Substitutions in a nanobody modelled against a RelE/StbE family toxin

The starting design is a 112-residue nanobody (VHH) that sits against the strands of a type II toxin-antitoxin mRNA interferase of the RelE/StbE family, from candidate phyla bacteria. All structures and binding effects described here come from computation rather than observation. Residues are numbered sequentially along each chain, without an antibody numbering scheme.

Target sequence: MNKDQQKVDYSKTFDKQLRKSPLKIKIAFRRRLELFLQNSFHPILNNHPLSGKLAGYRSINITGDWRAIYSKANNTKGDTLIVFEMIGTHSQLYKN

Starting design: EVQLVESGGGLVQAGGSLRLSCVASGITISSDRMAWYRQPPGNERDWVATIRRDKTYEADSVKGRFTVSRDNAKNTLYLQMNSLEPEDTATYYCWDIRHGIWGQGTLVTVSS

Backbone model:
């Protein structure tokens, strides 16, 4: 797996939401992130594109009803940037 | 209404330089994640560079030849392109991911 051109970053919103989340969610996110970096389409992640006002973003499952929302930028030269934009429960993510 | 307007494109000889501008209205670029993409003729839009609040990323494929920056006072995003090659010929777009909007694009043509 070619990870040399892959970069992962986090939005200010994501950092704030993760900081405010329960400890179990912080731990679960780290574990899901490790899995995501190995295989972003692993079935447990339920990695899928979003629609509506979140069109252009993707979602992965963290645990329970918690989701992380991310964006992906890539090019035909193999460069990839992944930015985690938001994390929260289903109701929190669609409330705003 | 939210708008992005690119400018600064044109015809340039290989080895030359251009600075592209993207003026935003209806949003404040200092709080948004923004990016430059390019679309070569007949191809999909390819990621070039991303800027967030105090960090930038340039695709390795542009190898320090391109630099993204912003001027918050002018609400403007820049792409400085140096050592241009014919393969850089494309329409260049700025992109605001939070609002899901693209500019109209500015054409860069690099001749050998």
């Amino acid at each position: 797996m070619n990870k040399d051109q892959q970069k992962v970053d986090y939005s200010k919103t994501f950092d704030k939401q993760l900081r405010k989340s329960p400890l179990k969610i912080k731990i679960a996110f780290r574990r899901r992130l490790e899995l995501f970096l190995q295989n972003s389409f692993h079935p447990i992640l339920n990695n899928h594109p979003l629609s509506g006002k979140l069109a252009g973003y993707r979602s992965i499952n963290i645990t329970g009803d918690w989701r992380a929302i991310y964006s992906k930028a890539n090019n035909t030269k193999g460069d990839t940037l992944i930015v985690f934009e938001m994390i929260g429960t289903h109701s929190q993510l669609y409330k705003n | 209404e939210v708008q992005l307007v690119e400018s600064g494109g044109g015809l340039v000889q290989a080895g030359g330089s251009l600075r592209l501008s993207c003026v935003a209205s209806g949003i404040t670029i200092s709080s948004d994640r923004m990016a430059w993409y390019r679309q070569p003729p007949g191809n999909e839009r390819d990621w070039v560079a991303t800027i967030r609040r105090d960090k930038t990323y340039e695709a390795d494929s542009v190898k320090g030849r391109f630099t993204v920056s912003r001027d918050n006072a002018k609400n403007t995003l820049y792409l400085q392109m140096n050592s241009l090659e014919p393969e850089d010929t494309a329409t260049y777009y700025c992109w605001d991911i939070r609002h899901g909007i693209w500019g109209q694009g500015t054409l860069v043509t690099v001749s050998s």

In the binder's framework, Asp46 hydrogen-bonds to target Thr76, while Trp47 pairs backbones with target Asn74 and rests against Ala73, Asp79 and Leu81. Binder Asp60 and Ser61 hydrogen-bond to target Asp79. In CDR2, Thr50 touches target Leu81, Arg52 forms a salt bridge with target Asp9, and Tyr57 contacts both while hydrogen-bonding to Asp9. Binder Arg53 lies near the like-charged target Lys12, and Ala59 touches target Asp79. In CDR3, Ile97 meets target Ser71 and the target's own Tyr57. Substitutions always refer to the binder, and the starting design serves as the first lead.

In step 1, engineering R53W, Y57L and I97K into the current lead greatly loosens predicted binding. The variant cannot be placed reliably, so its contacts are unknown. Leucine lacks the hydroxyl that binder Tyr57 offers target Asp9, and lysine brings charge to a site held by a hydrocarbon. Either could outweigh removing the positive charge near target Lys12.

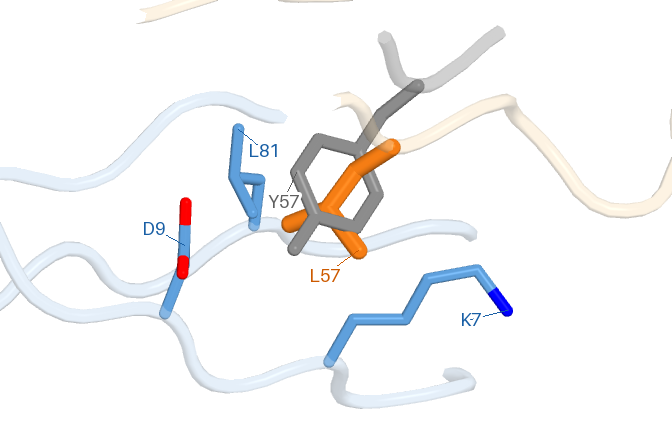
Y57L beside target Lys7, Asp9 and Leu81, with the old side chain in gray, the new in orange and target residues in blue. Throughout, dashed lines are the polar contacts of just the one model drawn; the text goes by what most predictions agree on, which may be fewer bonds.

Step 2 combines R53E, A59I and I97F, and predicted binding worsens. Glutamate should complement target Lys12, but no dependable structure emerges to show this. The larger side chains at 59 and 97 may crowd target Asp79 and Tyr57, respectively.

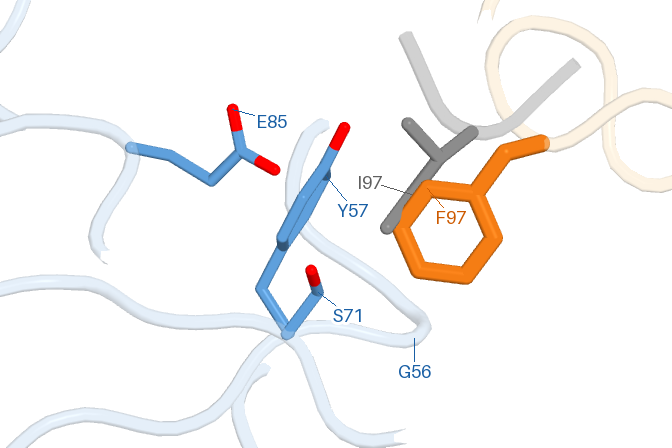
I97F with target Gly56, Tyr57, Ser71 and Glu85.

The step 3 variant, T50F, R52N and I97Y, is predicted to underperform the current lead by a wide margin. Its placement is uncertain. Asparagine cannot form the salt bridge to target Asp9, and the new rings may be too bulky for the spaces beside target Leu81 and Ser71.

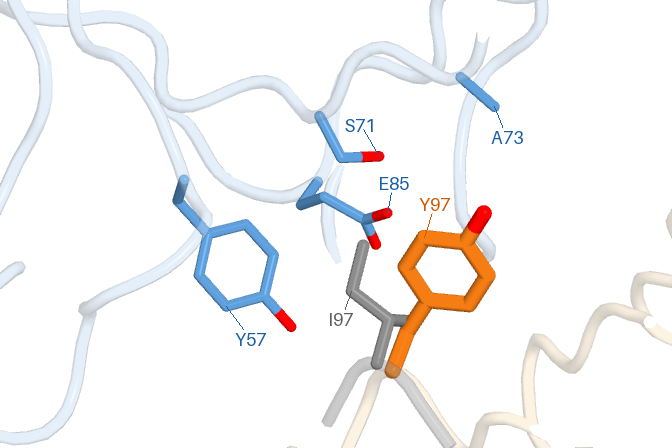
I97Y, overlaid on the earlier pose, with target Tyr57, Ser71, Ala73 and Glu85.

Swapped into the current lead at step 4, R33L and G100N leave predicted binding about the same. Binder Arg33 only grazes target Val83 and Glu85, whereas Leu33 lies against target Tyr57, which binder Ile97 no longer touches. Binder Arg52 gains a salt bridge to target Glu85, and position 100 has no lasting contact as either residue. Gains and losses appear to cancel, and the starting design remains the lead.

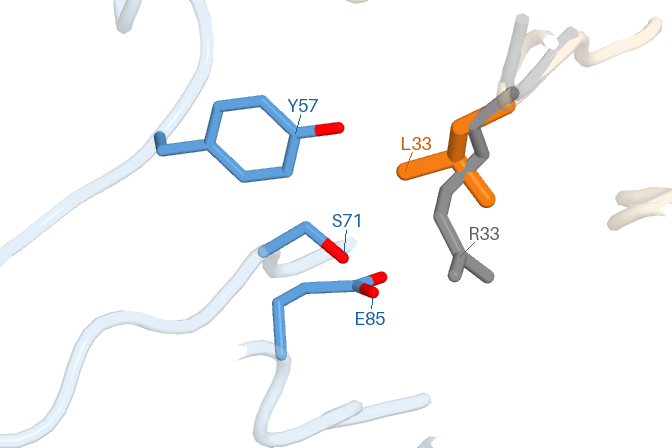
R33L, with the old binder overlaid on the new pose, near target Tyr57, Ser71 and Glu85.

At step 5, Y57W, A59G and R98T likely make a looser binder, and no binding mode is well defined. Tryptophan keeps an aromatic surface but may not reproduce the tyrosine's hydrogen bond to target Asp9. Glycine removes the methyl group beside target Asp79, while binder Arg98 has little contact to lose.

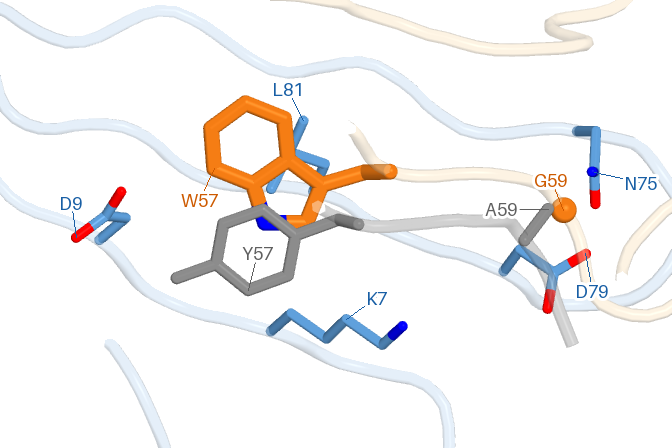
Y57W and A59G with target Lys7, Asp9, Asn75, Asp79 and Leu81.

Engineered into the current lead at step 6, R33K, Y57L and A59K sharply weaken predicted binding. Lysines near target Glu85 and Asp79 look complementary in charge, yet the model finds no convincing arrangement. The substitution shared with step 1 is Y57L, which casts suspicion on the loss of the binder's tyrosine.

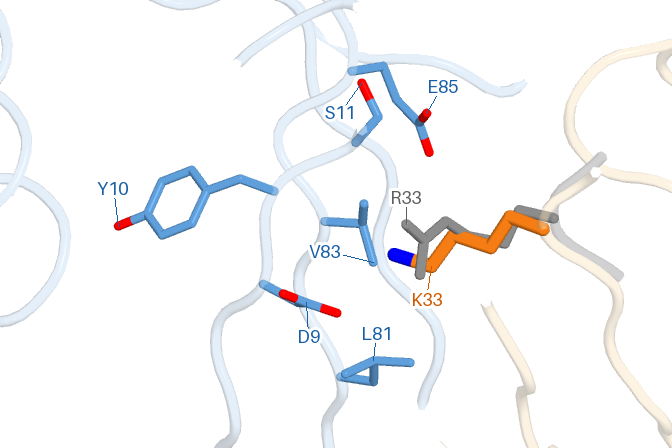
R33K, overlaid on the earlier pose, with target Asp9, Tyr10, Ser11, Leu81, Val83 and Glu85.

Step 7 brings together R52S, Y57R and I97A, and computed binding worsens greatly. The complex is unresolved. Both binder side chains that bond to target Asp9 are replaced at once, and an arginine at 57, though able to pair with aspartate, may cover target Leu81 poorly.

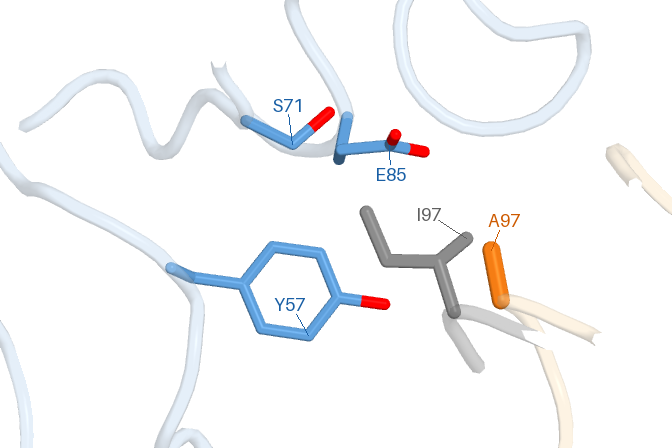
I97A, overlaid on the earlier pose, with target Tyr57, Ser71 and Glu85.

The Y57L and I97R variant of step 8 falls far below the current lead in predicted binding, again without a trustworthy structure. It resembles step 1 but keeps binder Arg53, so R53W is not needed for such a decline. The leucine and the positive charge at 97 cannot be told apart as causes.

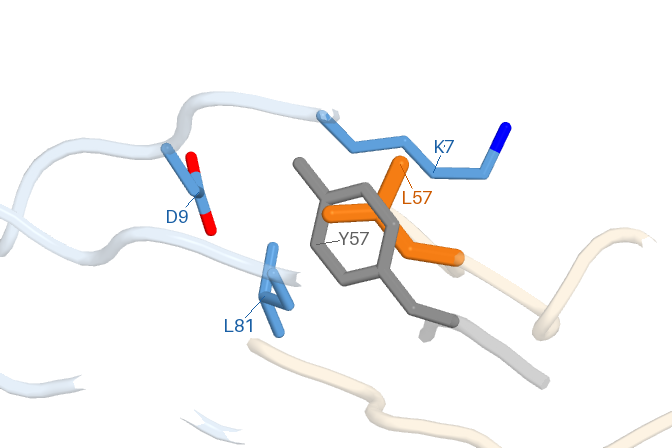
Y57L with target Lys7, Asp9 and Leu81.

Swapped in at step 9, R33H, R52L, A59S and I97T boost predicted binding, and this variant becomes the current lead. Binder His33 now lies against target Val83 and hydrogen-bonds to Glu85. Leu52 gives up the salt bridge but spreads across target Asp9, Tyr10, Ser11 and Val83. Thr97 touches target Tyr57 and hydrogen-bonds to it through the backbone, while Ser59 stays beside target Asp79.

Elsewhere, binder Asp32 reaches target Ser11 and Lys12, bonding to the latter's backbone, and binder Ser61 leaves target Lys77. Shorter side chains may let the loops settle closer to the strands, although no single substitution can be credited.

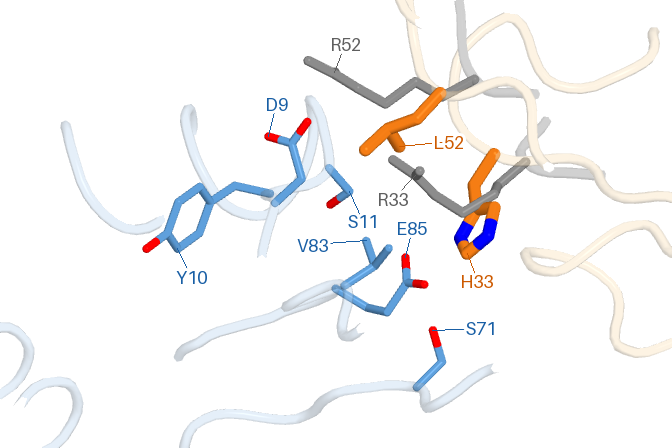
R52L and R33H with target Asp9, Tyr10, Ser11, Ser71, Val83 and Glu85.

At step 10, H33L, T97I and R98S likely make a much looser binder. No firm placement results. Leucine cannot keep the hydrogen bond to target Glu85, but leucine at 33 and isoleucine at 97 are tolerated together in step 4. Their effect may depend on neighbouring residues, or Ser98 may be responsible.

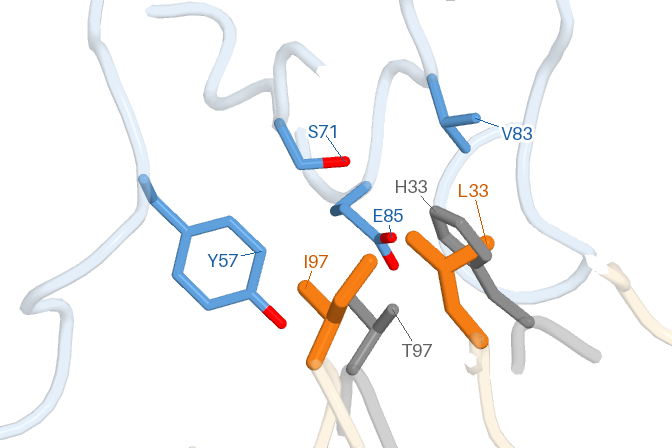
H33L and T97I with target Tyr57, Ser71, Val83 and Glu85.

Engineering D32L and Y57K into the current lead at step 11 greatly reduces predicted affinity and leaves the orientation in doubt. Leucine's side chain cannot hydrogen-bond to the backbone of target Lys12. Lysine at 57 would lack the ring that spans target Lys7, Asp9 and Leu81, and might be repelled by Lys7.

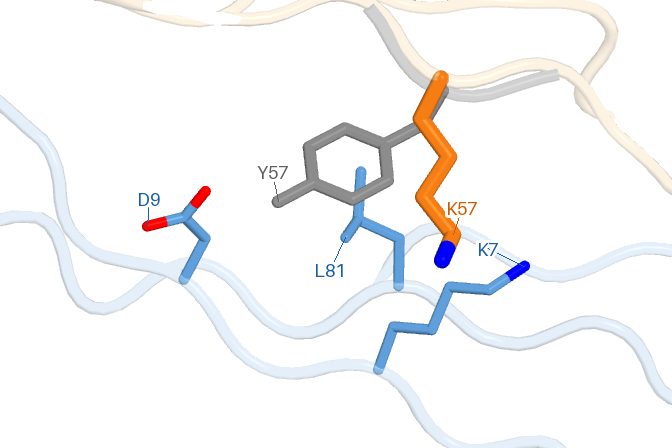
Y57K, overlaid on the earlier pose, with target Lys7, Asp9 and Leu81.

Step 12 pairs S59A with G100K, and predicted binding improves. Both are carried forward. The restored binder Ala59 touches target Asp79 just as serine does. Where glycine has no stable contact, binder Lys100 hydrogen-bonds to the backbone of target Lys53 and lies along target Tyr57. A long side chain with a polar tip suits this mix of aromatic surface and exposed backbone, making it the likelier contributor, though it is not tested alone.

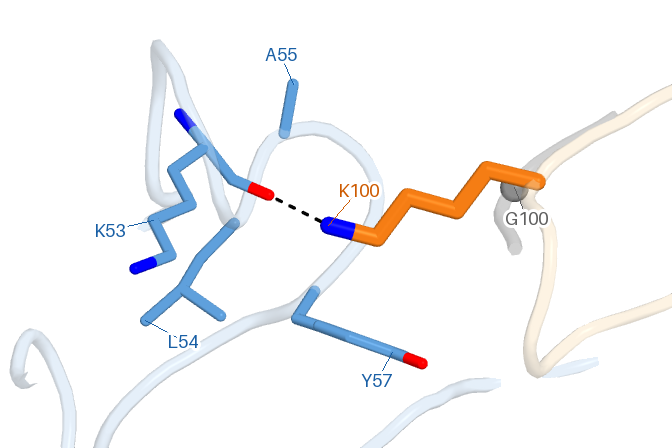
G100K with target Lys53, Leu54, Ala55 and Tyr57.

The step 13 variant, L52F and T97A, is expected to bind far less well than the current lead. Its contacts cannot be assigned. Phenylalanine may overfill the space leucine occupies against target Asp9 and Val83, and alanine offers target Tyr57 less surface than threonine.

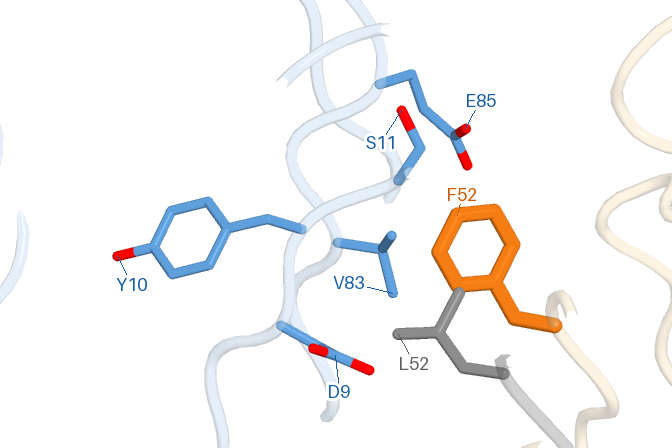
L52F with target Asp9, Tyr10, Ser11, Val83 and Glu85.

Swapped into the current lead at step 14, H33I, T97D and R98H strengthen predicted binding, and all three are retained. Binder Ile33 rests against target Val83 and Glu85 without histidine's hydrogen bond, and its branched hydrocarbon plausibly suits the valine. Binder Lys100 adds contact with target Gly56, while His98 only brushes target Tyr57.

Against this, binder Asp97 gives up threonine's contacts with target Tyr57 and approaches the like-charged Glu85, and binder Asp32 loses its hydrogen bond to target Lys12. The contacts therefore do not fully explain the gain.

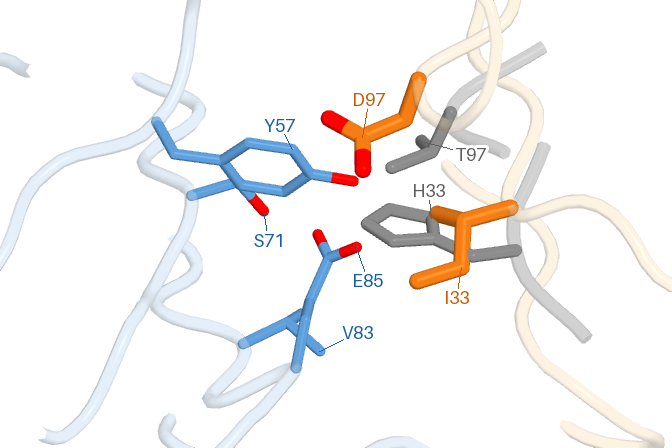
H33I and T97D with target Tyr57, Ser71, Val83 and Glu85.

At step 15, Y57P and A59L likely loosen binding considerably, with no credible complex obtained. Proline removes the aromatic ring and hydroxyl and may distort the binder's strand, while leucine may be too large beside target Asp79.

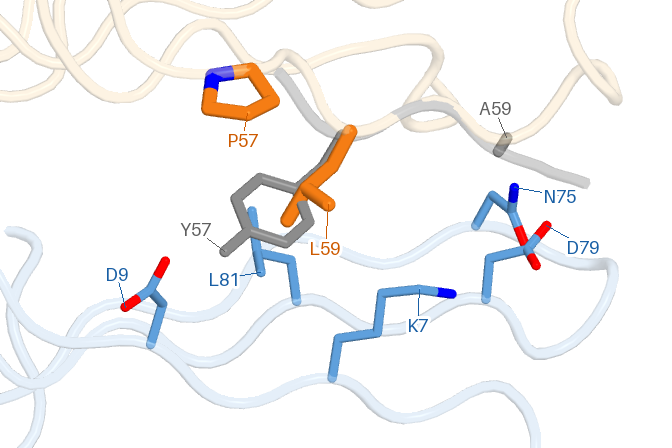
Y57P and A59L, overlaid on the earlier pose, with target Lys7, Asp9, Asn75, Asp79 and Leu81.

Engineered into the current lead at step 16, R53Y and Y57N greatly loosen predicted binding. Here the contacts can be read. In the current lead, binder Arg53 touches target Lys12 and forms a salt bridge with Asp15, and tyrosine keeps only the Lys12 contact. Binder Asn57 still hydrogen-bonds to target Asp9 and touches Leu81, but loses the ring's packing against Lys7 and Asp9.

Binder Asp60 gains a salt bridge to target Lys7 while losing its packing against Asp79, and binder Leu52 parts from target Val83. A hydrogen bond from position 57 thus seems insufficient, though the lost Asp15 salt bridge may share the blame.

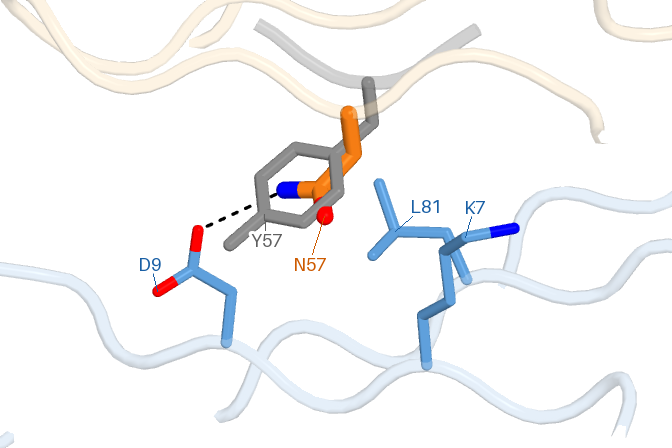
Y57N with target Lys7, Asp9 and Leu81.

Step 17 combines R53L, Y57F and D97S, and modelled binding worsens greatly. The binding mode is indeterminate. Phenylalanine keeps the ring but lacks the hydroxyl for target Asp9, and leucine cannot pair with target Asp15. Any relief of repulsion at target Glu85 appears not to compensate.

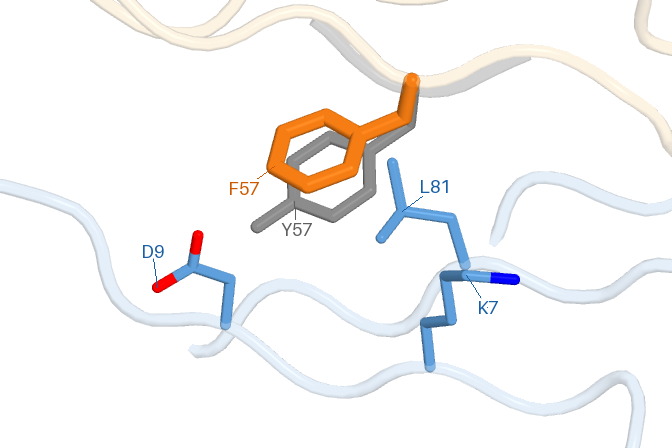
Y57F, overlaid on the earlier pose, with target Lys7, Asp9 and Leu81.

The step 18 variant, L52I, Y57S, A59Y and D97E, is predicted to underperform the current lead severely and cannot be positioned with certainty. Serine is probably too short to replace the tyrosine over target Asp9 and Leu81. Tyrosine at 59 adds bulk beside target Asp79, and glutamate keeps a negative charge near target Glu85.

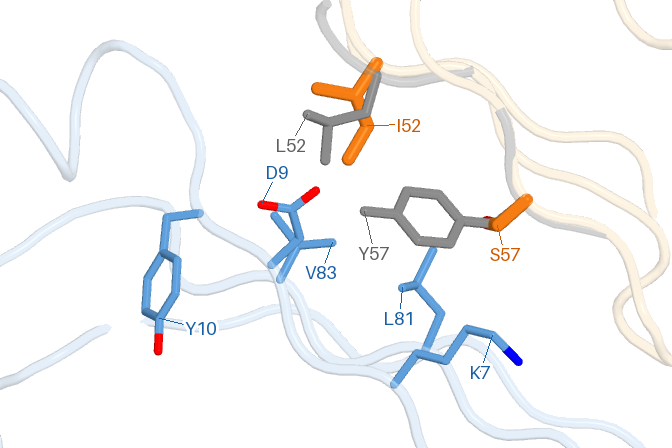
L52I and Y57S, overlaid on the earlier pose, with target Lys7, Asp9, Tyr10, Leu81 and Val83.

The best design overall is that of step 14, which differs from the start by R33I, R52L, I97D, R98H and G100K. Its interface is modelled with confidence, and it is predicted to bind far better than the starting design.

Final design: EVQLVESGGGLVQAGGSLRLSCVASGITISSDIMAWYRQPPGNERDWVATILRDKTYEADSVKGRFTVSRDNAKNTLYLQMNSLEPEDTATYYCWDDHHKIWGQGTLVTVSS

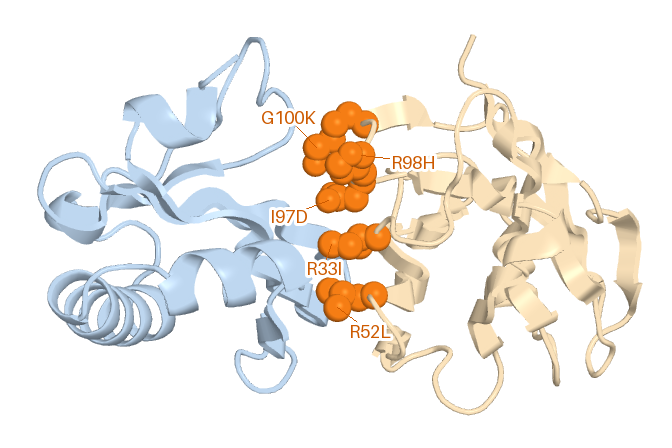
The final complex, with the target in pale blue, the binder in pale orange and side chains differing from the start as orange spheres.

The predictions favor a binder that covers the target's strand face around Asp9, Leu81 and Val83. Binder Asp46, Trp47 and Asp60, which are never varied, hold the stretch from target Ala73 to Leu81, and Thr50 adds contact with Leu81. Tyrosine is favored at binder position 57, apparently for both its ring and its hydroxyl. Every variant replacing it fares worse, although each carries other substitutions.

Around target Val83, the predictions favor medium-sized aliphatic side chains, specifically Leu52 and Ile33 in the binder. At the edges they favor long basic ones, with binder Arg53 pairing with target Asp15, Lys55 pairing with target Asp9, and Lys100 lying along target Gly56 and Tyr57. Position 59 does best as alanine or serine, and the modestly sized polar threonine and aspartate accompany gains at 97, for reasons that remain unclear in aspartate's case.

The changes to avoid, on these predictions, are replacing binder Tyr57, adding bulk at 59, and placing aromatic rings at 50, 52 or 97 or a positive charge at 97. Each preference is inferred from substitutions made in combination.